# Designing a minibinder for a cyanovirin-N homolog

The target is a cyanovirin-N homolog from leotiomyceta.

Target sequence: MSFHVTAEDARIEVRDNRTILFARLRREDGEWNDASYELDQIIGNNDGHFQWGGQNFTETAEDIRFHPKEGAAEQPILRARLRDCNGEFHDRDVNLTEIVENVNGEFQAKF

Starting binder: SEEEQKKAAKEIVEVRKKYGASKKLPRFISLVNAHNNVDELAILFKKLSEEEREKADKIYEEISKIQEKYGIKGYERLKVFKKIKKLAQ

Modelled complex:
């Protein structure tokens, strides 16, 4: 289940080289749960590109920001400048609906 | 494509789960993927335990195969990893 239609107040915090996603997620019983997910557990940096299924992208990223309702489709977009193997930074994005989902009020990686 | 990315991601996660990790090993792997200073990376590799070094070998081989299978850039990192090992001894 895509989290952006069953989530409220989605936001990130970047601390200690970790990017943590927070949101209120709707449970199957209709109640809400305050949930979080450390995105560095399943997102990495592969030569200046977000690596789906990788880890620890934050340590080699700059200007990490989150747009919970970006564009006409109101998608939760994570943006960052990612360092490549030559030390150059590239502006990249990833749609978090492709990365995590809501399972009964808790975040789970989709892979 | 995004479909290939998702398929690759599922296989990459299974490789990481299969070999488990201390904090040092996942950080080393991520730095190799985004850092081109092989001398610094060789120092970090030396700080890994023997078990972690053996796991790194297997992880890099398997991830490289997955990336090649799905046409994802970055499978050349196995060559960089092998150079790091040689510099570390």
């Amino acid at each position: 289940m895509s989290f952006h239609v069953t989530a409220e107040d989605a936001r990130i915090e970047v601390r200690d080289n970790r990017t943590i996603l927070f949101a209120r997620l709707r449970r199957e019983d209709g109640e809400w749960n305050d949930a979080s997910y450390e995105l560095d557990q399943i997102i990495g940096n592969n030569d200046g590109h977000f690596q789906w299924g990788g880890q620890n992208f934050t340590e080699t990223a700059e200007d990490i920001r989150f747009h919970p309702k970006e564009g006409a489709a109101e998608q939760p977009i994570l943006r960052a400048r990612l360092r490549d193997c030559n030390g150059e930074f590239h502006d990249r994005d990833v749609n978090l609906t492709e990365i995590v989902e809501n399972v009964n009020g808790e975040f789970q990686a989709k892979f | 494509s995004e479909e290939e990315q998702k398929k690759a991601a599922k296989e990459i996660v299974e490789v990481r789960k299969k070999y488990g990790a201390s904090k040092k090993l996942p950080r080393f792997i991520s730095l190799v993927n985004a850092h081109n200073n092989v001398d610094e990376l060789a120092i970090l590799f030396k700080k890994l335990s023997e078990e972690e070094r053996e796991k790194a070998d297997k992880i890099y081989e398997e991830i490289s195969k997955i990336q090649e299978k799905y046409g994802i850039k970055g499978y050349e990192r196995l060559k960089v990893f092998k150079k790091i090992k040689k510099l570390a001894q």

All structures and binding effects described here are computed, not measured.

## Step 1

What does E2I + R16Q do to the starting binder?

Prediction: It becomes a far poorer predicted binder, with no reliable pose. Binder E2 lies against target W52, near the like-charged E98. Binder R16 hydrogen-bonds to target Q55 and the backbone of Q41 and G53, a network that the shorter glutamine may be unable to span. The starting design remains the current lead.

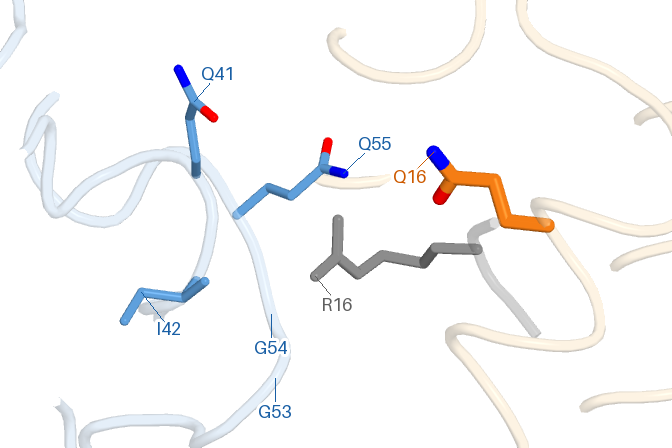
R16Q near target Q41, G53 and Q55, with the old side chain gray, the new one orange and target residues blue. Here and below, any dashes link polar atoms that lie close in one sampled model; the text counts only contacts that most of the models share.

## Step 2

How does the current lead respond to A34M + N36I?

Prediction: Predicted binding is sharply reduced, and no convincing complex forms. Binder A34 sits against target N45 and T60 while its backbone hydrogen-bonds to R83, and binder N36 rests on target C85. Methionine may crowd the alanine's site, though the loop mutation could also be responsible.

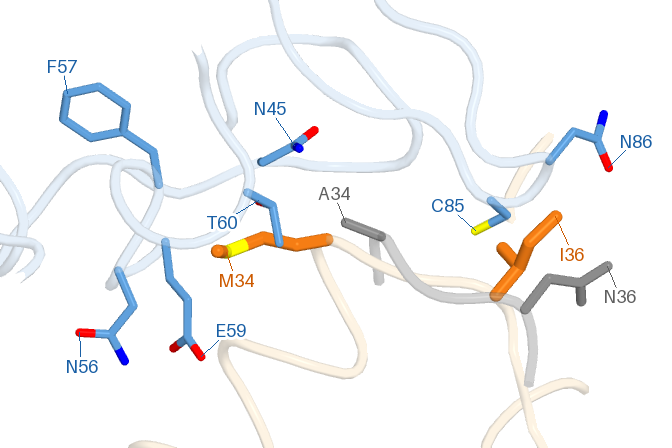
A34M + N36I overlaid on the earlier pose, near target N45, T60 and C85.

## Step 3

What follows from E2S + K46L?

Prediction: This is a much better predicted binder, and it becomes the current lead. Binder position 2 gives up its contact with target W52, but serine hydrogen-bonds to target E98, plausibly turning a repulsion into an attraction. Binder position 46 makes no lasting target contact as lysine or leucine, although an indirect contribution cannot be excluded.

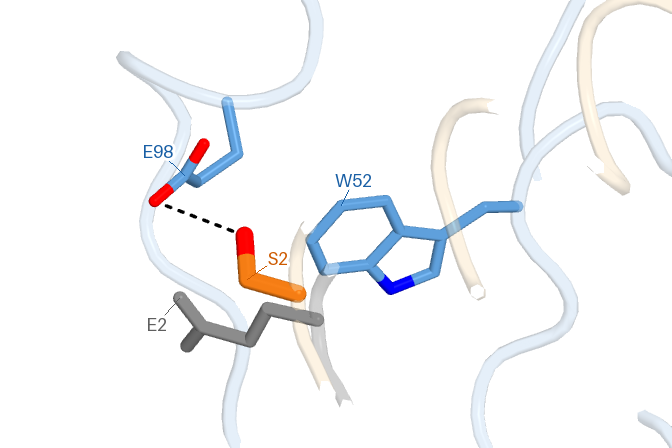
E2S beside target W52 and E98.

## Step 4

How does K6R + A9F + R16Y fare?

Prediction: Predicted binding is greatly reduced, leaving no dependable pose. In the binder's first helix, K6 forms a salt bridge with target E98, A9 nestles against target W52 and F111, and R16 hydrogen-bonds to target Q55. K6R keeps its charge, so the two new aromatic rings are likelier culprits.

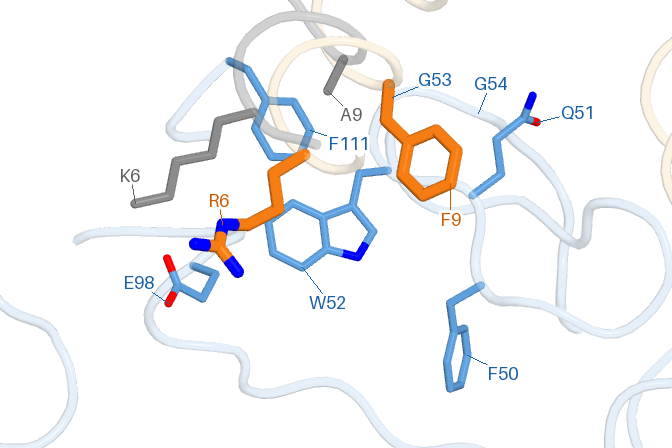
A9F and K6R overlaid on the earlier pose, near target W52, E98 and F111.

## Step 5

What is the effect of V13E + N33H?

Prediction: The variant is a much poorer predicted binder whose placement is uncertain. Binder V13 contacts target G53 and F111, a nonpolar patch where a carboxylate would probably be costly. Binder N33 pairs backbone to backbone with target D47, which histidine could in principle still do.

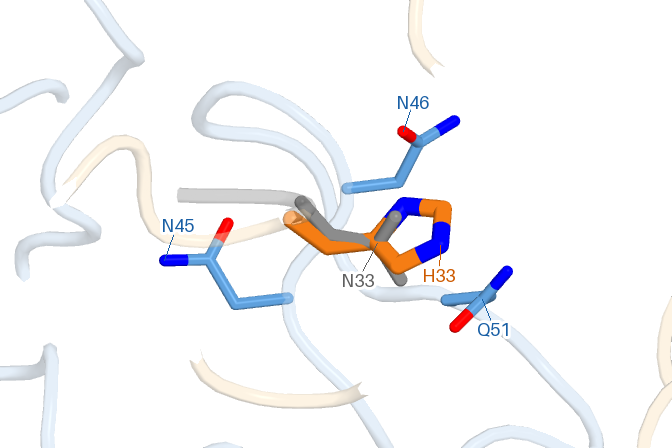
N33H overlaid on the earlier pose, near target N45, N46 and Q51.

## Step 6

What happens with A9Y + N33R?

Prediction: Predicted binding is strongly reduced, and the model finds no credible pose. Binder A9 already touches target W52 and F111 with just a methyl group, so tyrosine may not fit. Arginine at binder position 33 might also disturb the backbone bond to target D47.

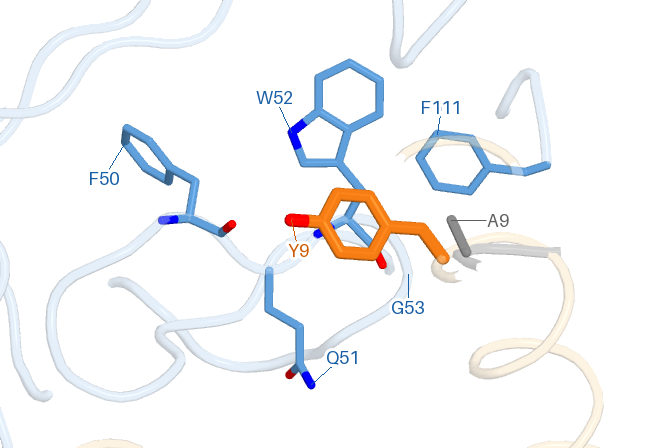
A9Y overlaid on the earlier pose, near target W52, G53 and F111.

## Step 7

How does A9Y + A34V compare with the current lead?

Prediction: It is a far poorer predicted binder and lacks a trustworthy pose. Both mutations enlarge binder alanines that touch the target, A9 at W52 and F111, and A34 at T60. Extra bulk could hold the helices off the surface, and branched valine also suits a helix less well.

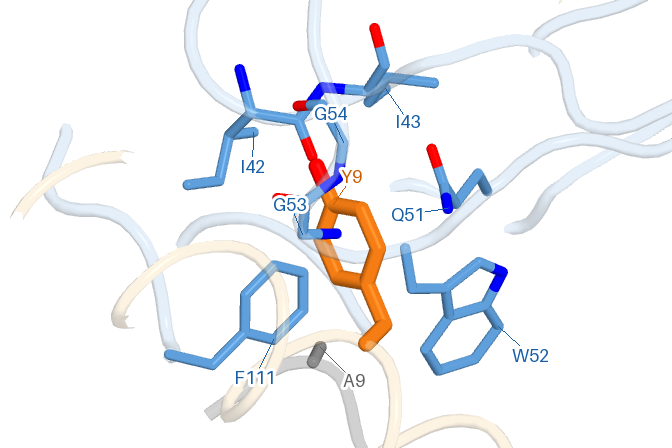
A9Y overlaid on the earlier pose, near target Q51, W52 and F111.

## Step 8

What comes of S2V + A34Q?

Prediction: Predicted binding is heavily reduced, with no well-defined complex. Valine lacks the hydroxyl with which binder S2 can bond to target E98. Glutamine puts a longer chain where binder A34 meets target T60, possibly straining the backbone bond to target R83.

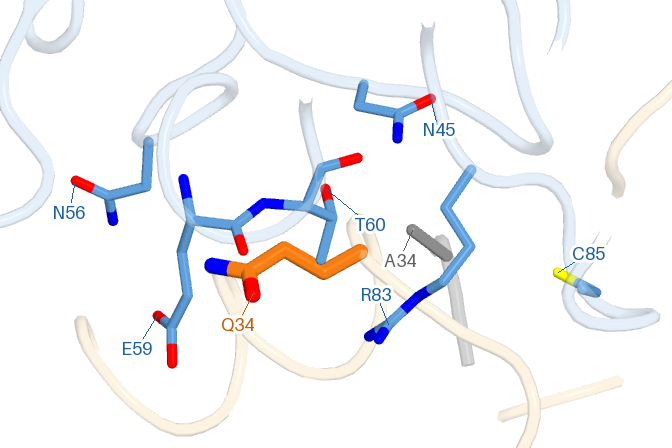
A34Q overlaid on the earlier pose, near target N45, T60 and R83.

## Step 9

How does the design take S30L + R77E?

Prediction: A much poorer predicted binder results, and it cannot be placed reliably. Binder S30 hydrogen-bonds to the backbone of target Q55, which a leucine side chain cannot do. Binder R77 leans on target C85, and glutamate both shortens it and reverses its charge. Either change could matter.

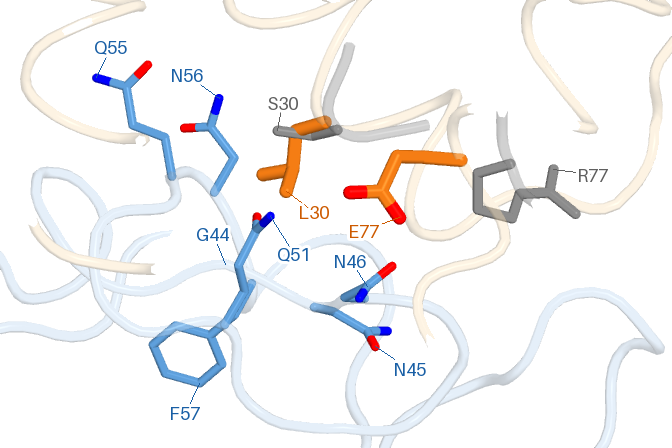
S30L + R77E overlaid on the earlier pose, near target N46, Q55 and N56.

## Step 10

What does R16M + L31M + K73F do?

Prediction: Predicted binding is greatly reduced, and the binder adopts a different pose. Binder M16 touches target G53 but loses the arginine's hydrogen bond to Q55. Binder L31 only grazes target E59, T60 and R83, as binder K73 does target N46, and neither replacement keeps a steady contact. Losing the polar anchor at position 16 may contribute to the shift.

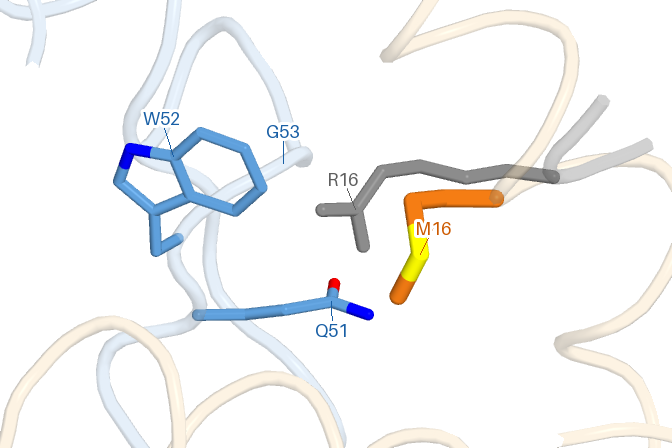
R16M near target Q51, W52 and G53, with the old binder overlaid on the new pose.

## Step 11

What is expected of P26R + S30G?

Prediction: The pair gives a far poorer predicted binder. Binder R26 lies against target Q55, which proline only brushed. Binder G30, however, loses serine's hydrogen bond to the Q55 backbone and hardly reaches the target. Glycine may also loosen the binder's second helix.

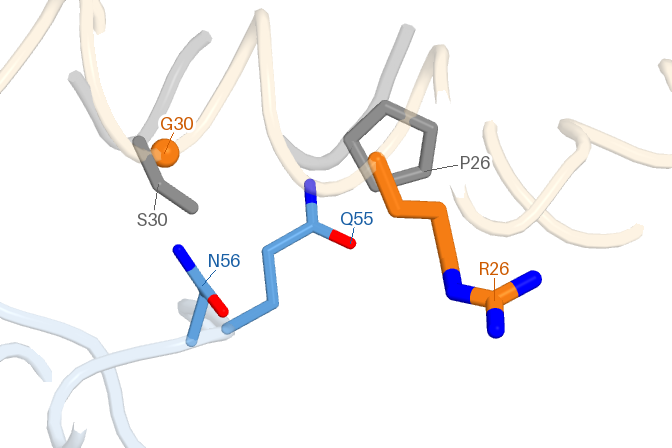
P26R + S30G beside target Q55 and N56.

## Step 12

How does I12F + P26S perform?

Prediction: Predicted binding is improved, and this becomes the current lead. Binder position 12 trades contact with target G53 for contact with Q51. Binder S26 hydrogen-bonds to target Q55 and N56, and its backbone also bonds to N56, so a small polar residue seems to suit this amide-rich loop.

Elsewhere, binder S30 and N36 gain contacts with target N56 and N86 respectively. Binder V13 loses touch with target G53, and binder R16 loses its hydrogen bond to target Q55. The credit cannot be divided between the two mutations.

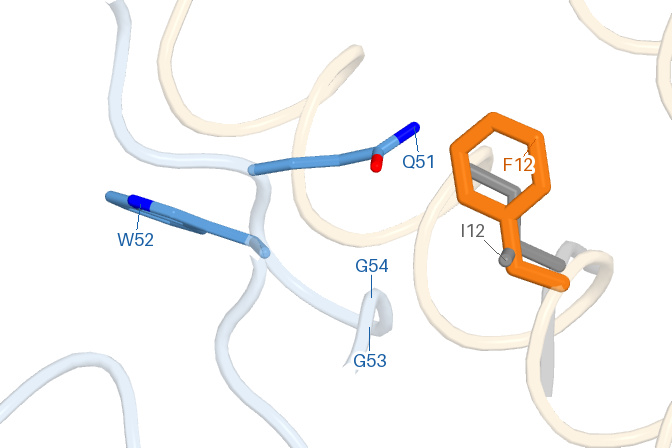
I12F beside target Q51, W52 and G53.

## Step 13

What results from A34E + K73S?

Prediction: The design is a much poorer predicted binder, without a reliable pose. Glutamate brings bulk and charge to the spot where binder A34 meets target N45 and T60. Binder K73 bonds to target N46 through its backbone, which serine could retain, so suspicion falls more on A34E.

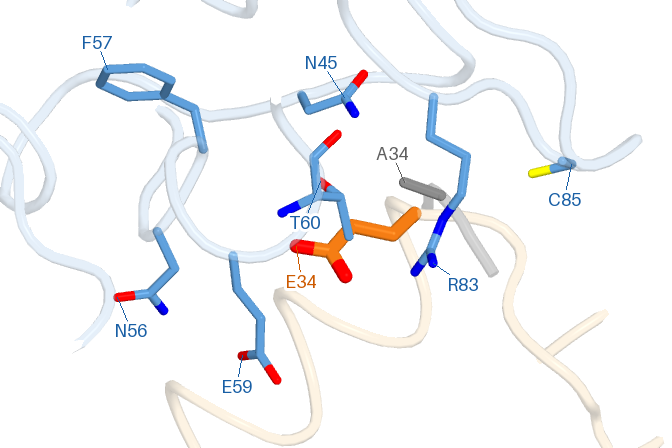
A34E overlaid on the earlier pose, near target N45, E59, T60 and R83.

## Step 14

How does A9F + R16K affect the current lead?

Prediction: Predicted binding is severely reduced, and no clear pose emerges. Phenylalanine may overfill the space between binder position 9 and target W52 and F111. Lysine keeps the charge of binder R16 but lacks its broad guanidinium group, well suited to bonding with the backbone of target Q41 and G53.

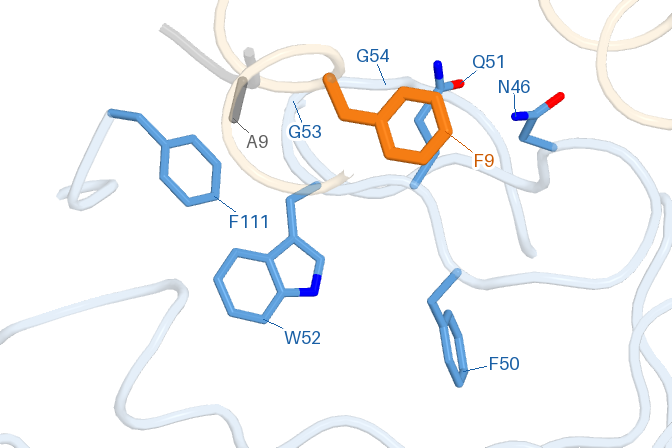
A9F overlaid on the earlier pose, near target W52, G53 and F111.

## Step 15

What changes with S26Y + R27E?

Prediction: This variant is a far poorer predicted binder, with no credible docking position. Tyrosine is probably too long to reproduce the bonds from binder S26 to target Q55 and N56. Binder R27 forms a salt bridge with target E59, so glutamate would set two negative charges face to face.

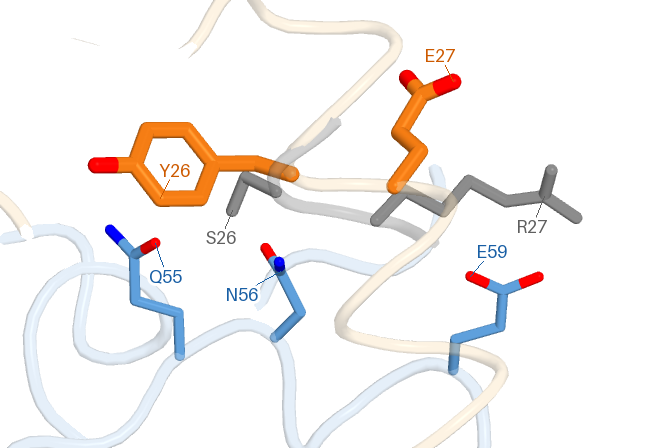
S26Y + R27E overlaid on the earlier pose, near target Q55, N56 and E59.

## Step 16

What does V13I + L31F + Q67Y bring?

Prediction: The result is a better predicted binder and takes over as the current lead. Binder I13 keeps the contact with target F111 and, being slightly larger than valine, also reaches G53. Binder F31 rests on target E59 as leucine did. Binder Y67 hydrogen-bonds to target Q51, whereas glutamine only skimmed N46.

Binder H35 now touches target R83, and binder N36 gains a backbone bond with target C85. Contacts from binder A34 to target N45 and from binder N36 to target N86 disappear. Any of the three mutations may contribute to the gain.

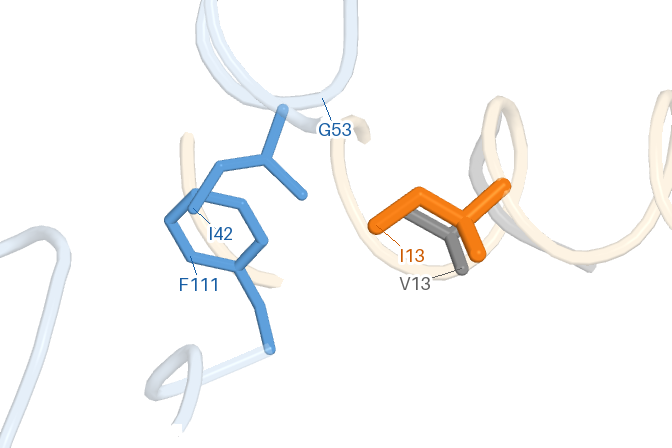
V13I beside target I42, G53 and F111.

## Step 17

How does F12L + A34L turn out?

Prediction: Predicted binding is greatly reduced, so the current lead stays. Binder L12 contacts target G53 instead of Q51. Binder L34 touches target N45, T60 and D84 but loses the backbone hydrogen bond to R83. Binder R77 gains a bond to target N46, while binder K10 and H35 lose contact with target F111 and R83 respectively. Leucine's wider reach at position 34 may come at the cost of a close backbone fit.

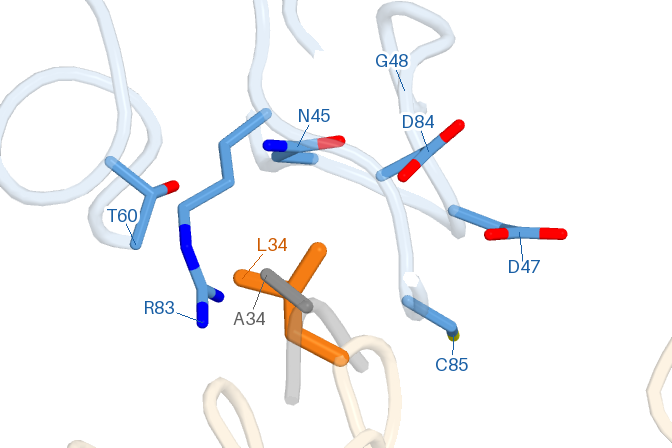
A34L beside target N45, T60, R83 and D84.

## What the target wants

The best design comes from step 16 and carries E2S, I12F, V13I, P26S, L31F, K46L and Q67Y. It is a far better predicted binder than the start, with a confidently modelled interface.

Final binder: SSEEQKKAAKEFIEVRKKYGASKKLSRFISFVNAHNNVDELAILFLKLSEEEREKADKIYEEISKIYEKYGIKGYERLKVFKKIKKLAQ

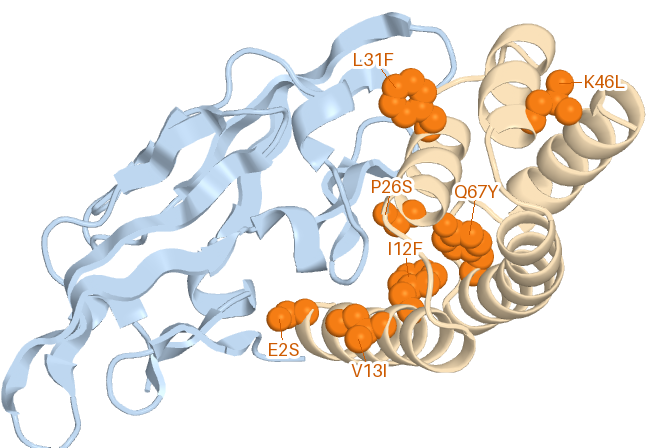
The final complex, with the target pale blue, the binder pale orange and side chains that differ from the start as orange spheres.

Mutations were always combined, so preferences at single positions are inferences. Along the binder's first helix, the predictions favor serine at 2 and lysine at 6 facing target E98, and alanine at 9 against target W52 and F111. They also favor phenylalanine at 12 on target Q51, a nonpolar residue such as isoleucine at 13 on target G53 and F111, and arginine at 16 for the backbone of target Q41 and G53.

On the binder's second helix, they favor serines at 26 and 30 for the target's Q55–N56 loop, arginine at 27 and phenylalanine at 31 against target E59, and alanine at 34 beside target T60. Binder Y67 adds a hydrogen bond to target Q51. The backbone of binder N33, A34, N36 and K73 bonds to target D47, R83, C85 and N46 respectively, and that close fit appears worth preserving.

The predictions argue against enlarging binder A9 or A34, replacing R16 or S30, and placing acidic side chains opposite target E98, E59 or F111.